Student: Which surface does this nanobody cover on its target, a LexA repressor DNA-binding domain-containing protein from Chloroflexota?
The target sequence is MSDDNPKNRDRVFEFIVEYKREHDGTAPSIKEIAQSCFLSKSTVKHHLFMLEREKRIRVVGRRAIEVIGGSWDMPDDEG
The starting nanobody is QVQLVESGGGLVQPGGSLRLSCAASGFTLSRYYASWVRQAPGEGFEWVSSIFPSGKIFDGDSAKGRFTTSRDDAKNTLYLQMSNLQPEDTGVYYCATYNPNAPEDTKKSWGQGTQVTVSS

Tutor: It covers a mostly helical face, running from around Lys7 to Glu22 and from Lys31 to Cys37, with His23 and Phe38 in adjoining loops. Numbering is sequential along each chain, with no antibody scheme. All structures and binding outcomes here are computed, and none has experimental support.

Student: Does the nanobody's p.Lys56Gly mutant lose affinity for the target?

Tutor: Yes, a large loss is predicted. Lys56 in CDR2 lies against the target's Glu14 and forms a salt bridge with it. The mutant has no reliable pose, but glycine can supply neither charge nor packing, and it may also loosen the loop.

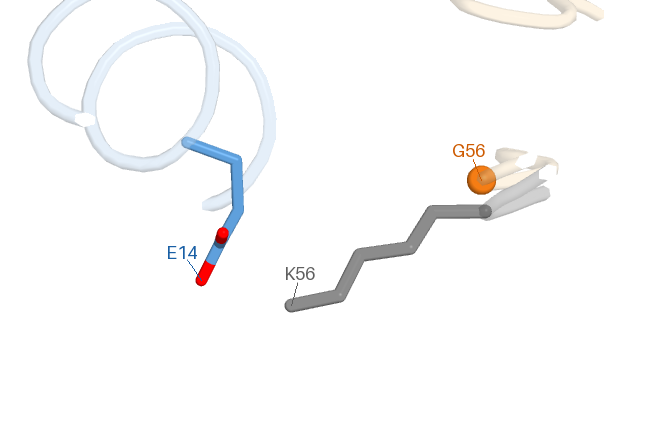
The p.Lys56Gly change beside target Glu14, with the old side chain in gray, the new in orange and target residues in blue. Throughout, dashed lines are the polar contacts of just the one model drawn; only those that persist from model to model count as bonds in the text.

Student: What would you expect p.Phe52Lys to do to the strength of binding, if anything?

Tutor: Probably weaken it greatly. Phe52, also in CDR2, rests on the target's Arg11, Glu14, Phe15 and Glu18. With lysine, the complex cannot be modelled confidently. Despite the nearby glutamates, a broad ring seems to suit this spot better than a flexible, charged chain.

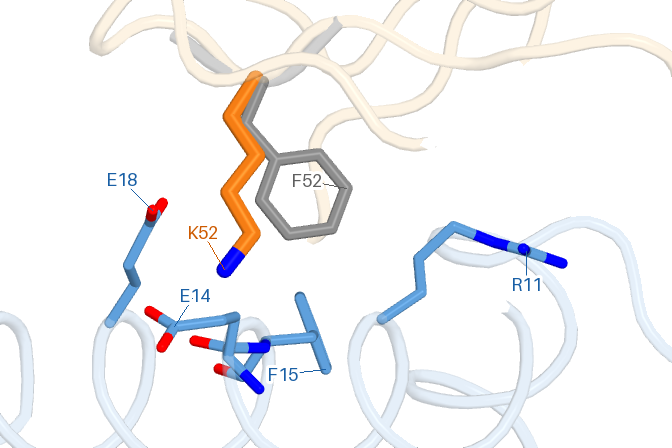
The p.Phe52Lys mutant laid onto the earlier pose, with target Arg11, Glu14, Phe15 and Glu18.

Student: Does p.Ser35Arg/p.Asp59Leu/p.Asn101Thr give the target a stronger partner than the best design so far?

Tutor: No, a much weaker one is predicted. Beforehand, Ser35 in CDR1 grazes target Phe38, Asp59 in CDR2 grazes target Lys7, and Asn101 in CDR3 hydrogen-bonds to target His23. No dependable pose emerges afterward. A bulky arginine might crowd Phe38, but the three effects cannot be separated.

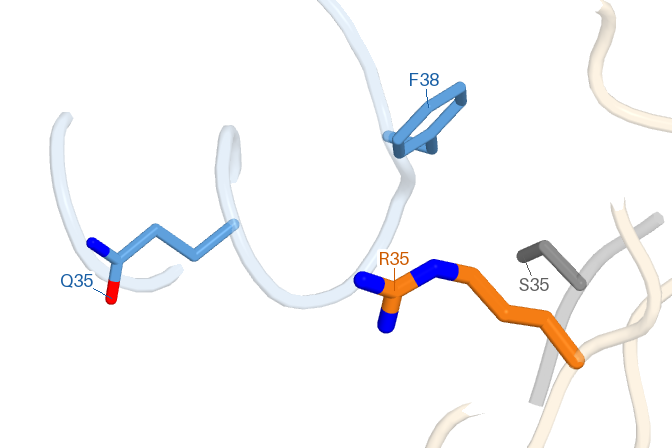
The p.Ser35Arg change with target Gln35 and Phe38.

Student: Will the target be bound less tightly after p.Tyr33Gly/p.Phe52Leu?

Tutor: Yes, far less tightly, by prediction. Tyr33 in CDR1 touches the target's Phe15 and Ser36 and hydrogen-bonds to its Glu18. This mutant, whose placement is uncertain, removes both that ring and Phe52. Stripping so much cover from target Phe15 is a plausible cause, though each change's share is unknown.

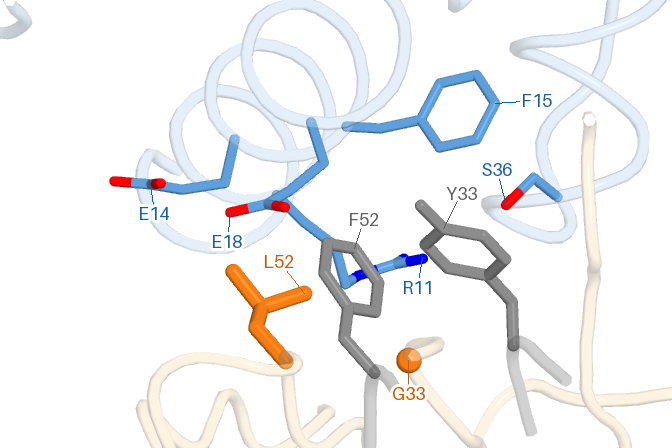
The p.Tyr33Gly/p.Phe52Leu changes with target Arg11, Glu14, Phe15, Glu18 and Ser36.

Student: Any binding benefit from p.Tyr33Ala?

Tutor: None. It's a predicted liability. Alanine makes no lasting contact where tyrosine offered both packing and a hydrogen bond. The nanobody's Pro53 now meets target Glu18 and its Tyr98 meets Phe15, but Lys56 loses its packing on Glu14 and Pro100 loses Glu32. The rearrangement apparently cannot make up for the missing tyrosine.

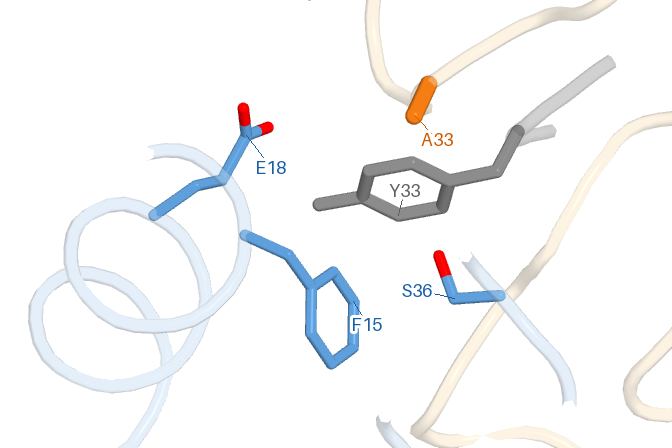
The p.Tyr33Ala change with target Phe15, Glu18 and Ser36.

Student: Can p.Phe58Arg be regarded as beneficial for engagement of the target?

Tutor: No, it is predicted to be very detrimental. Phe58 in CDR2 lies across the target's Asp10, Arg11 and Glu14, and the mutant lacks a trustworthy pose. Charged residues still have nonpolar stems, which probably make a better bed for a phenyl ring than for arginine.

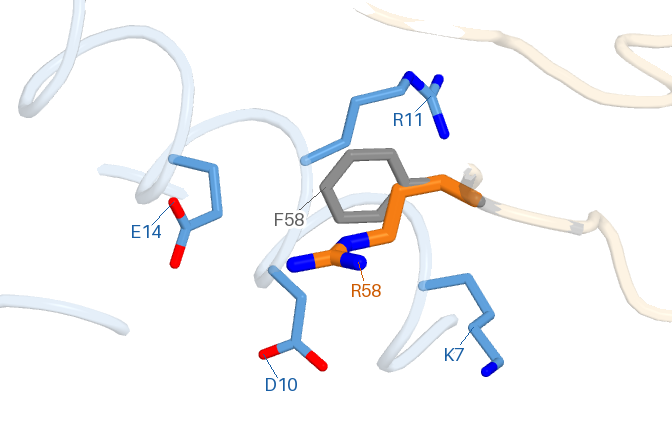
The p.Phe58Arg mutant laid onto the earlier pose, with target Lys7, Asp10, Arg11 and Glu14.

Student: Does the p.Tyr98Asp mutant lose affinity?

Tutor: No, predicted affinity is roughly preserved. Tyr98 in CDR3 leans on the target's Glu32, Gln35 and Ser36, whereas aspartate hydrogen-bonds to Ser36. The nanobody's Tyr33 switches its hydrogen bond from Glu18 to Arg11, its Ser35 gains packing on Phe38 and its Lys108 on Ser36, while Pro100 leaves Tyr19 and Glu32. Gains and losses seem to cancel, and the starting nanobody remains the best design so far.

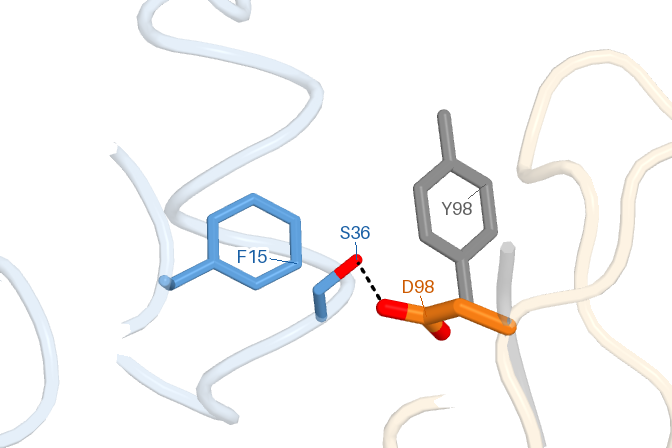
The p.Tyr98Asp change, with the old binder laid onto the new pose, beside target Phe15 and Ser36.

Student: What do you expect p.Tyr33Glu/p.Asn101Arg to do to binding?

Tutor: Probably weaken it. Tyr33's contacts and Asn101's hydrogen bond to target His23 are both at stake, and the new pose is unresolved. Glutamate would bring a negative charge near target Glu18 and, like alanine and glycine, lacks a ring to cover Phe15. The arginine could contribute too.

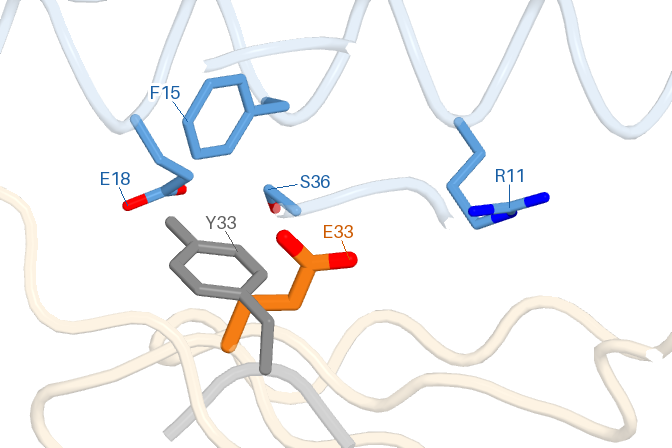
The p.Tyr33Glu change with target Arg11, Phe15, Glu18 and Ser36.

Student: Would p.Phe58Met make a stronger partner than the best design so far?

Tutor: No, a far weaker one is expected, with no convincing pose. Methionine is hydrophobic, yet it fares poorly, as arginine does. That suggests the target's Asp10, Arg11 and Glu14 favor the flat, rigid shape of phenylalanine, and that greasiness alone is insufficient.

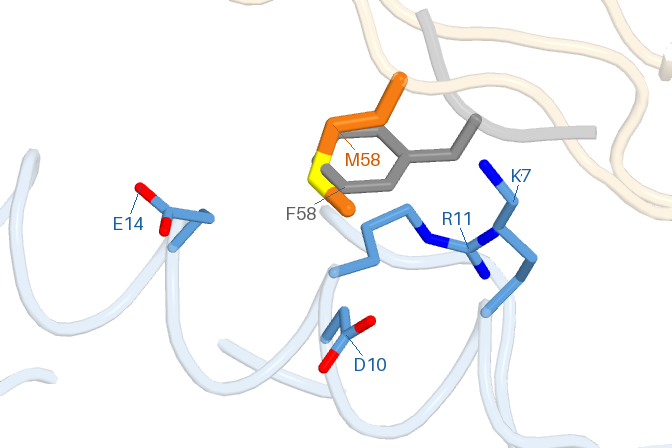
The p.Phe58Met change with target Lys7, Asp10, Arg11 and Glu14.

Student: Is the target held less tightly after p.Asn101Asp?

Tutor: No, more tightly in the prediction. Aspartate keeps asparagine's hydrogen bond to target His23 and also packs against that residue. It is nearly the same size, and its carboxylate may be a better acceptor for the histidine. This mutant becomes the best design so far.

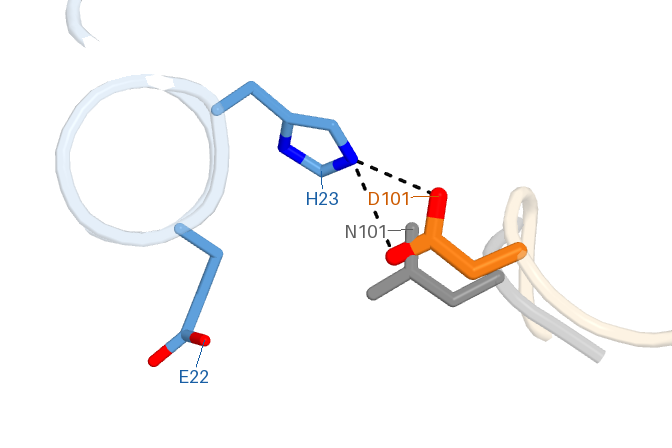
The p.Asn101Asp change with target Glu22 and His23.

Student: Any benefit from adding p.Lys108Arg?

Tutor: No predicted benefit, and no harm. Lys108 in CDR3 touches and hydrogen-bonds to target Gln35. Arginine still touches Gln35, bonds to its backbone and reaches Phe38. Elsewhere, the nanobody's Tyr33 trades packing on Ser36 for Glu18, its Ser35 gains Phe38, Tyr98 gains Phe15, and Pro100 loses Glu32. It looks like an even exchange, and lysine stays.

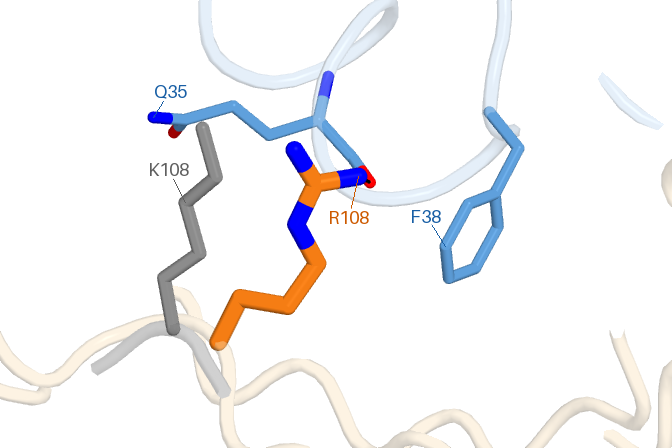
The p.Lys108Arg change with target Gln35 and Phe38.

Student: Can p.Tyr98Gln be considered helpful for engaging the target?

Tutor: No, it is computed to be strongly detrimental. Tyrosine's packing on the target's Glu32, Gln35 and Ser36 gives way to an uncertain pose. Losing the ring may matter, but aspartate is tolerated here in the starting nanobody, so the contacts leave this partly unexplained.

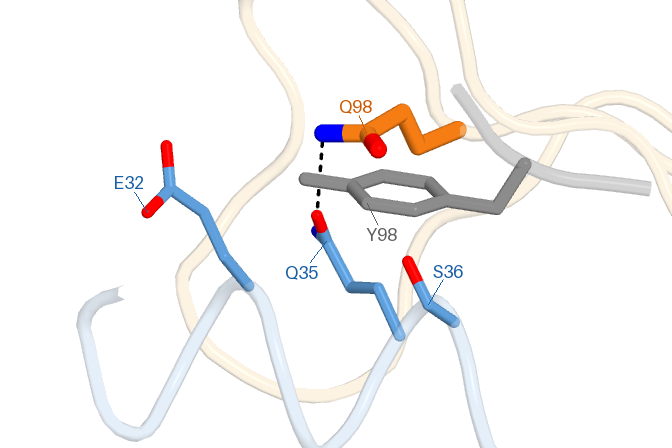
The p.Tyr98Gln change with target Glu32, Gln35 and Ser36.

Student: Does the p.Pro53Leu/p.Ser54Tyr/p.Ile57Thr mutant lose affinity?

Tutor: No, it gains predicted affinity. Of these CDR2 residues, only Ser54 has a steady contact beforehand, a hydrogen bond to target Glu18. Now Leu53 bonds to Glu18 through its own backbone and rests on Glu22. Tyr54 lies against Glu18 and Arg21 and hydrogen-bonds to Glu22. Thr57 makes no lasting contact, while the nanobody's Ser35 settles against target Phe38. Covering more of the helix probably helps, though no single change can take the credit. All three join Asp101 in the best design so far.

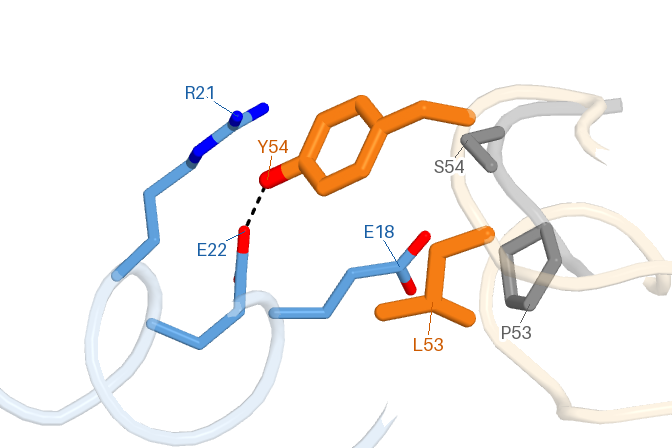
The p.Pro53Leu/p.Ser54Tyr changes with target Glu18, Arg21 and Glu22.

Student: What would p.Tyr98Asp do to binding in this background?

Tutor: Probably weaken it severely. Tyr98 still sits on the target's Glu32, Gln35 and Ser36, and with aspartate the nanobody now has no reliable placement. Perhaps the compensating shifts seen in the starting nanobody are no longer available, but the contacts cannot show that. A tolerated change need not transfer between designs.

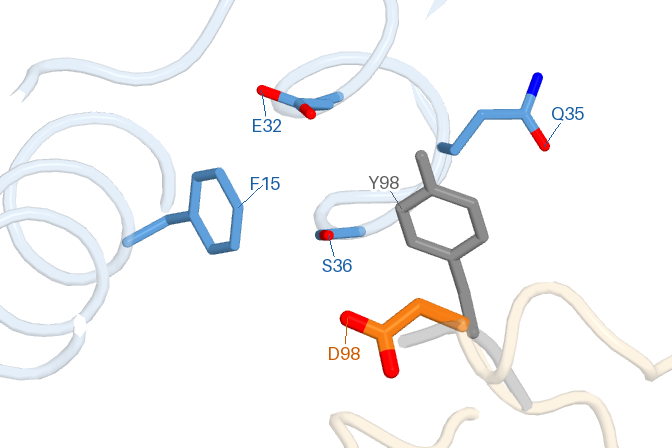
The p.Tyr98Asp mutant laid onto the earlier pose, with target Phe15, Glu32, Gln35 and Ser36.

Student: Does p.Lys108Arg give the target a stronger partner than the best design so far?

Tutor: Yes, a stronger one is now predicted. Where lysine touches and hydrogen-bonds to target Gln35, arginine bonds to both its side chain and its backbone, and lies against Phe38. The broad guanidinium group can serve several partners at once. The added bond might explain the difference from the earlier neutral result. Arg108 is carried forward.

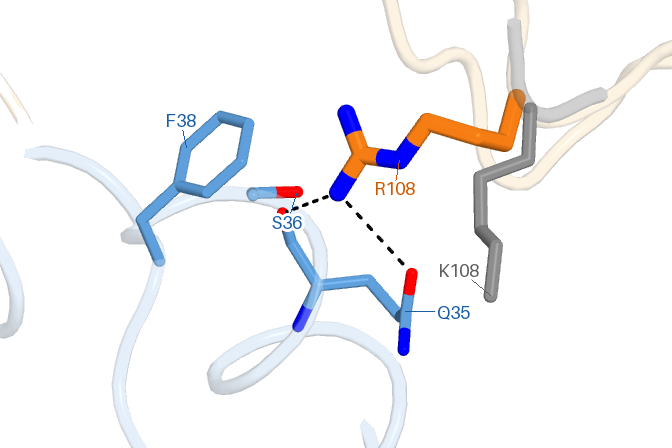
The p.Lys108Arg change with target Gln35, Ser36 and Phe38.

Student: Will the target be bound less tightly after p.Tyr32Arg/p.Ala96Val?

Tutor: No, more tightly, as modelled. Position 32 in CDR1 has no steady target contact before or after. At the base of CDR3, valine meets target Phe38 as alanine does, perhaps filling the space more snugly. Target Gln35 gains hydrogen bonds from Tyr98 and Glu104, and Arg108 exchanges one of its bonds there for packing. Tyr33 loses its bond to target Glu18, and Tyr98 leaves target Glu32. Neither change is isolated, and both are kept.

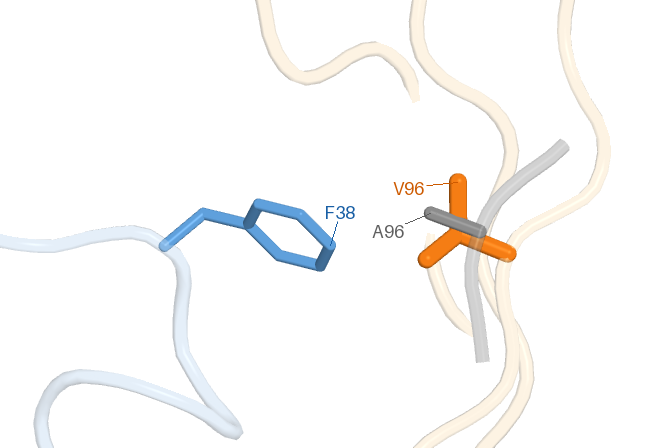
The p.Ala96Val change with target Phe38.

Student: Which design comes out best overall?

Tutor: The one carrying p.Tyr32Arg/p.Pro53Leu/p.Ser54Tyr/p.Ile57Thr/p.Ala96Val/p.Asn101Asp/p.Lys108Arg. Its predicted binding is far better than the start's, with a confidently modelled interface.
Its sequence is QVQLVESGGGLVQPGGSLRLSCAASGFTLSRRYASWVRQAPGEGFEWVSSIFLYGKTFDGDSAKGRFTTSRDDAKNTLYLQMSNLQPEDTGVYYCVTYNPDAPEDTKRSWGQGTQVTVSS

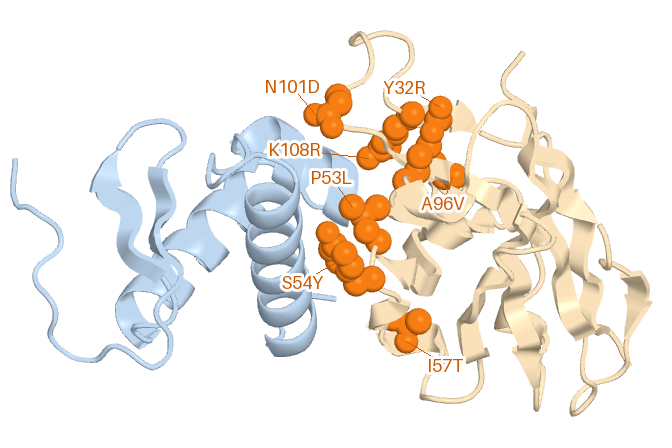
The whole final complex, with the target in pale blue, the binder in pale orange and side chains that differ from the start as orange spheres.

Student: So what does this target want from a binder?

Tutor: The predictions favor aromatic rings at nanobody positions 33, 52 and 58, covering the target helix from Asp10 to Glu18, with Lys56 pairing with Glu14. Leu53 and Tyr54, assessed only as a group with Thr57, extend that cover to the target's Arg21 and Glu22. In CDR3, they favor Tyr98 against target Gln35 and Ser36, aspartate at 101 for target His23 and, depending on the background, arginine at 108 for target Gln35. The target's Phe38 sits among the nanobody's Ser35, Val37, Trp47, Val96 and Arg108, suggesting a need for close, largely nonpolar packing.

They argue against replacing the rings at 33, 52 and 58 with small, flexible or charged side chains, against removing Lys56, and against assuming that a polar substitute for Tyr98 will be tolerated from one design to the next.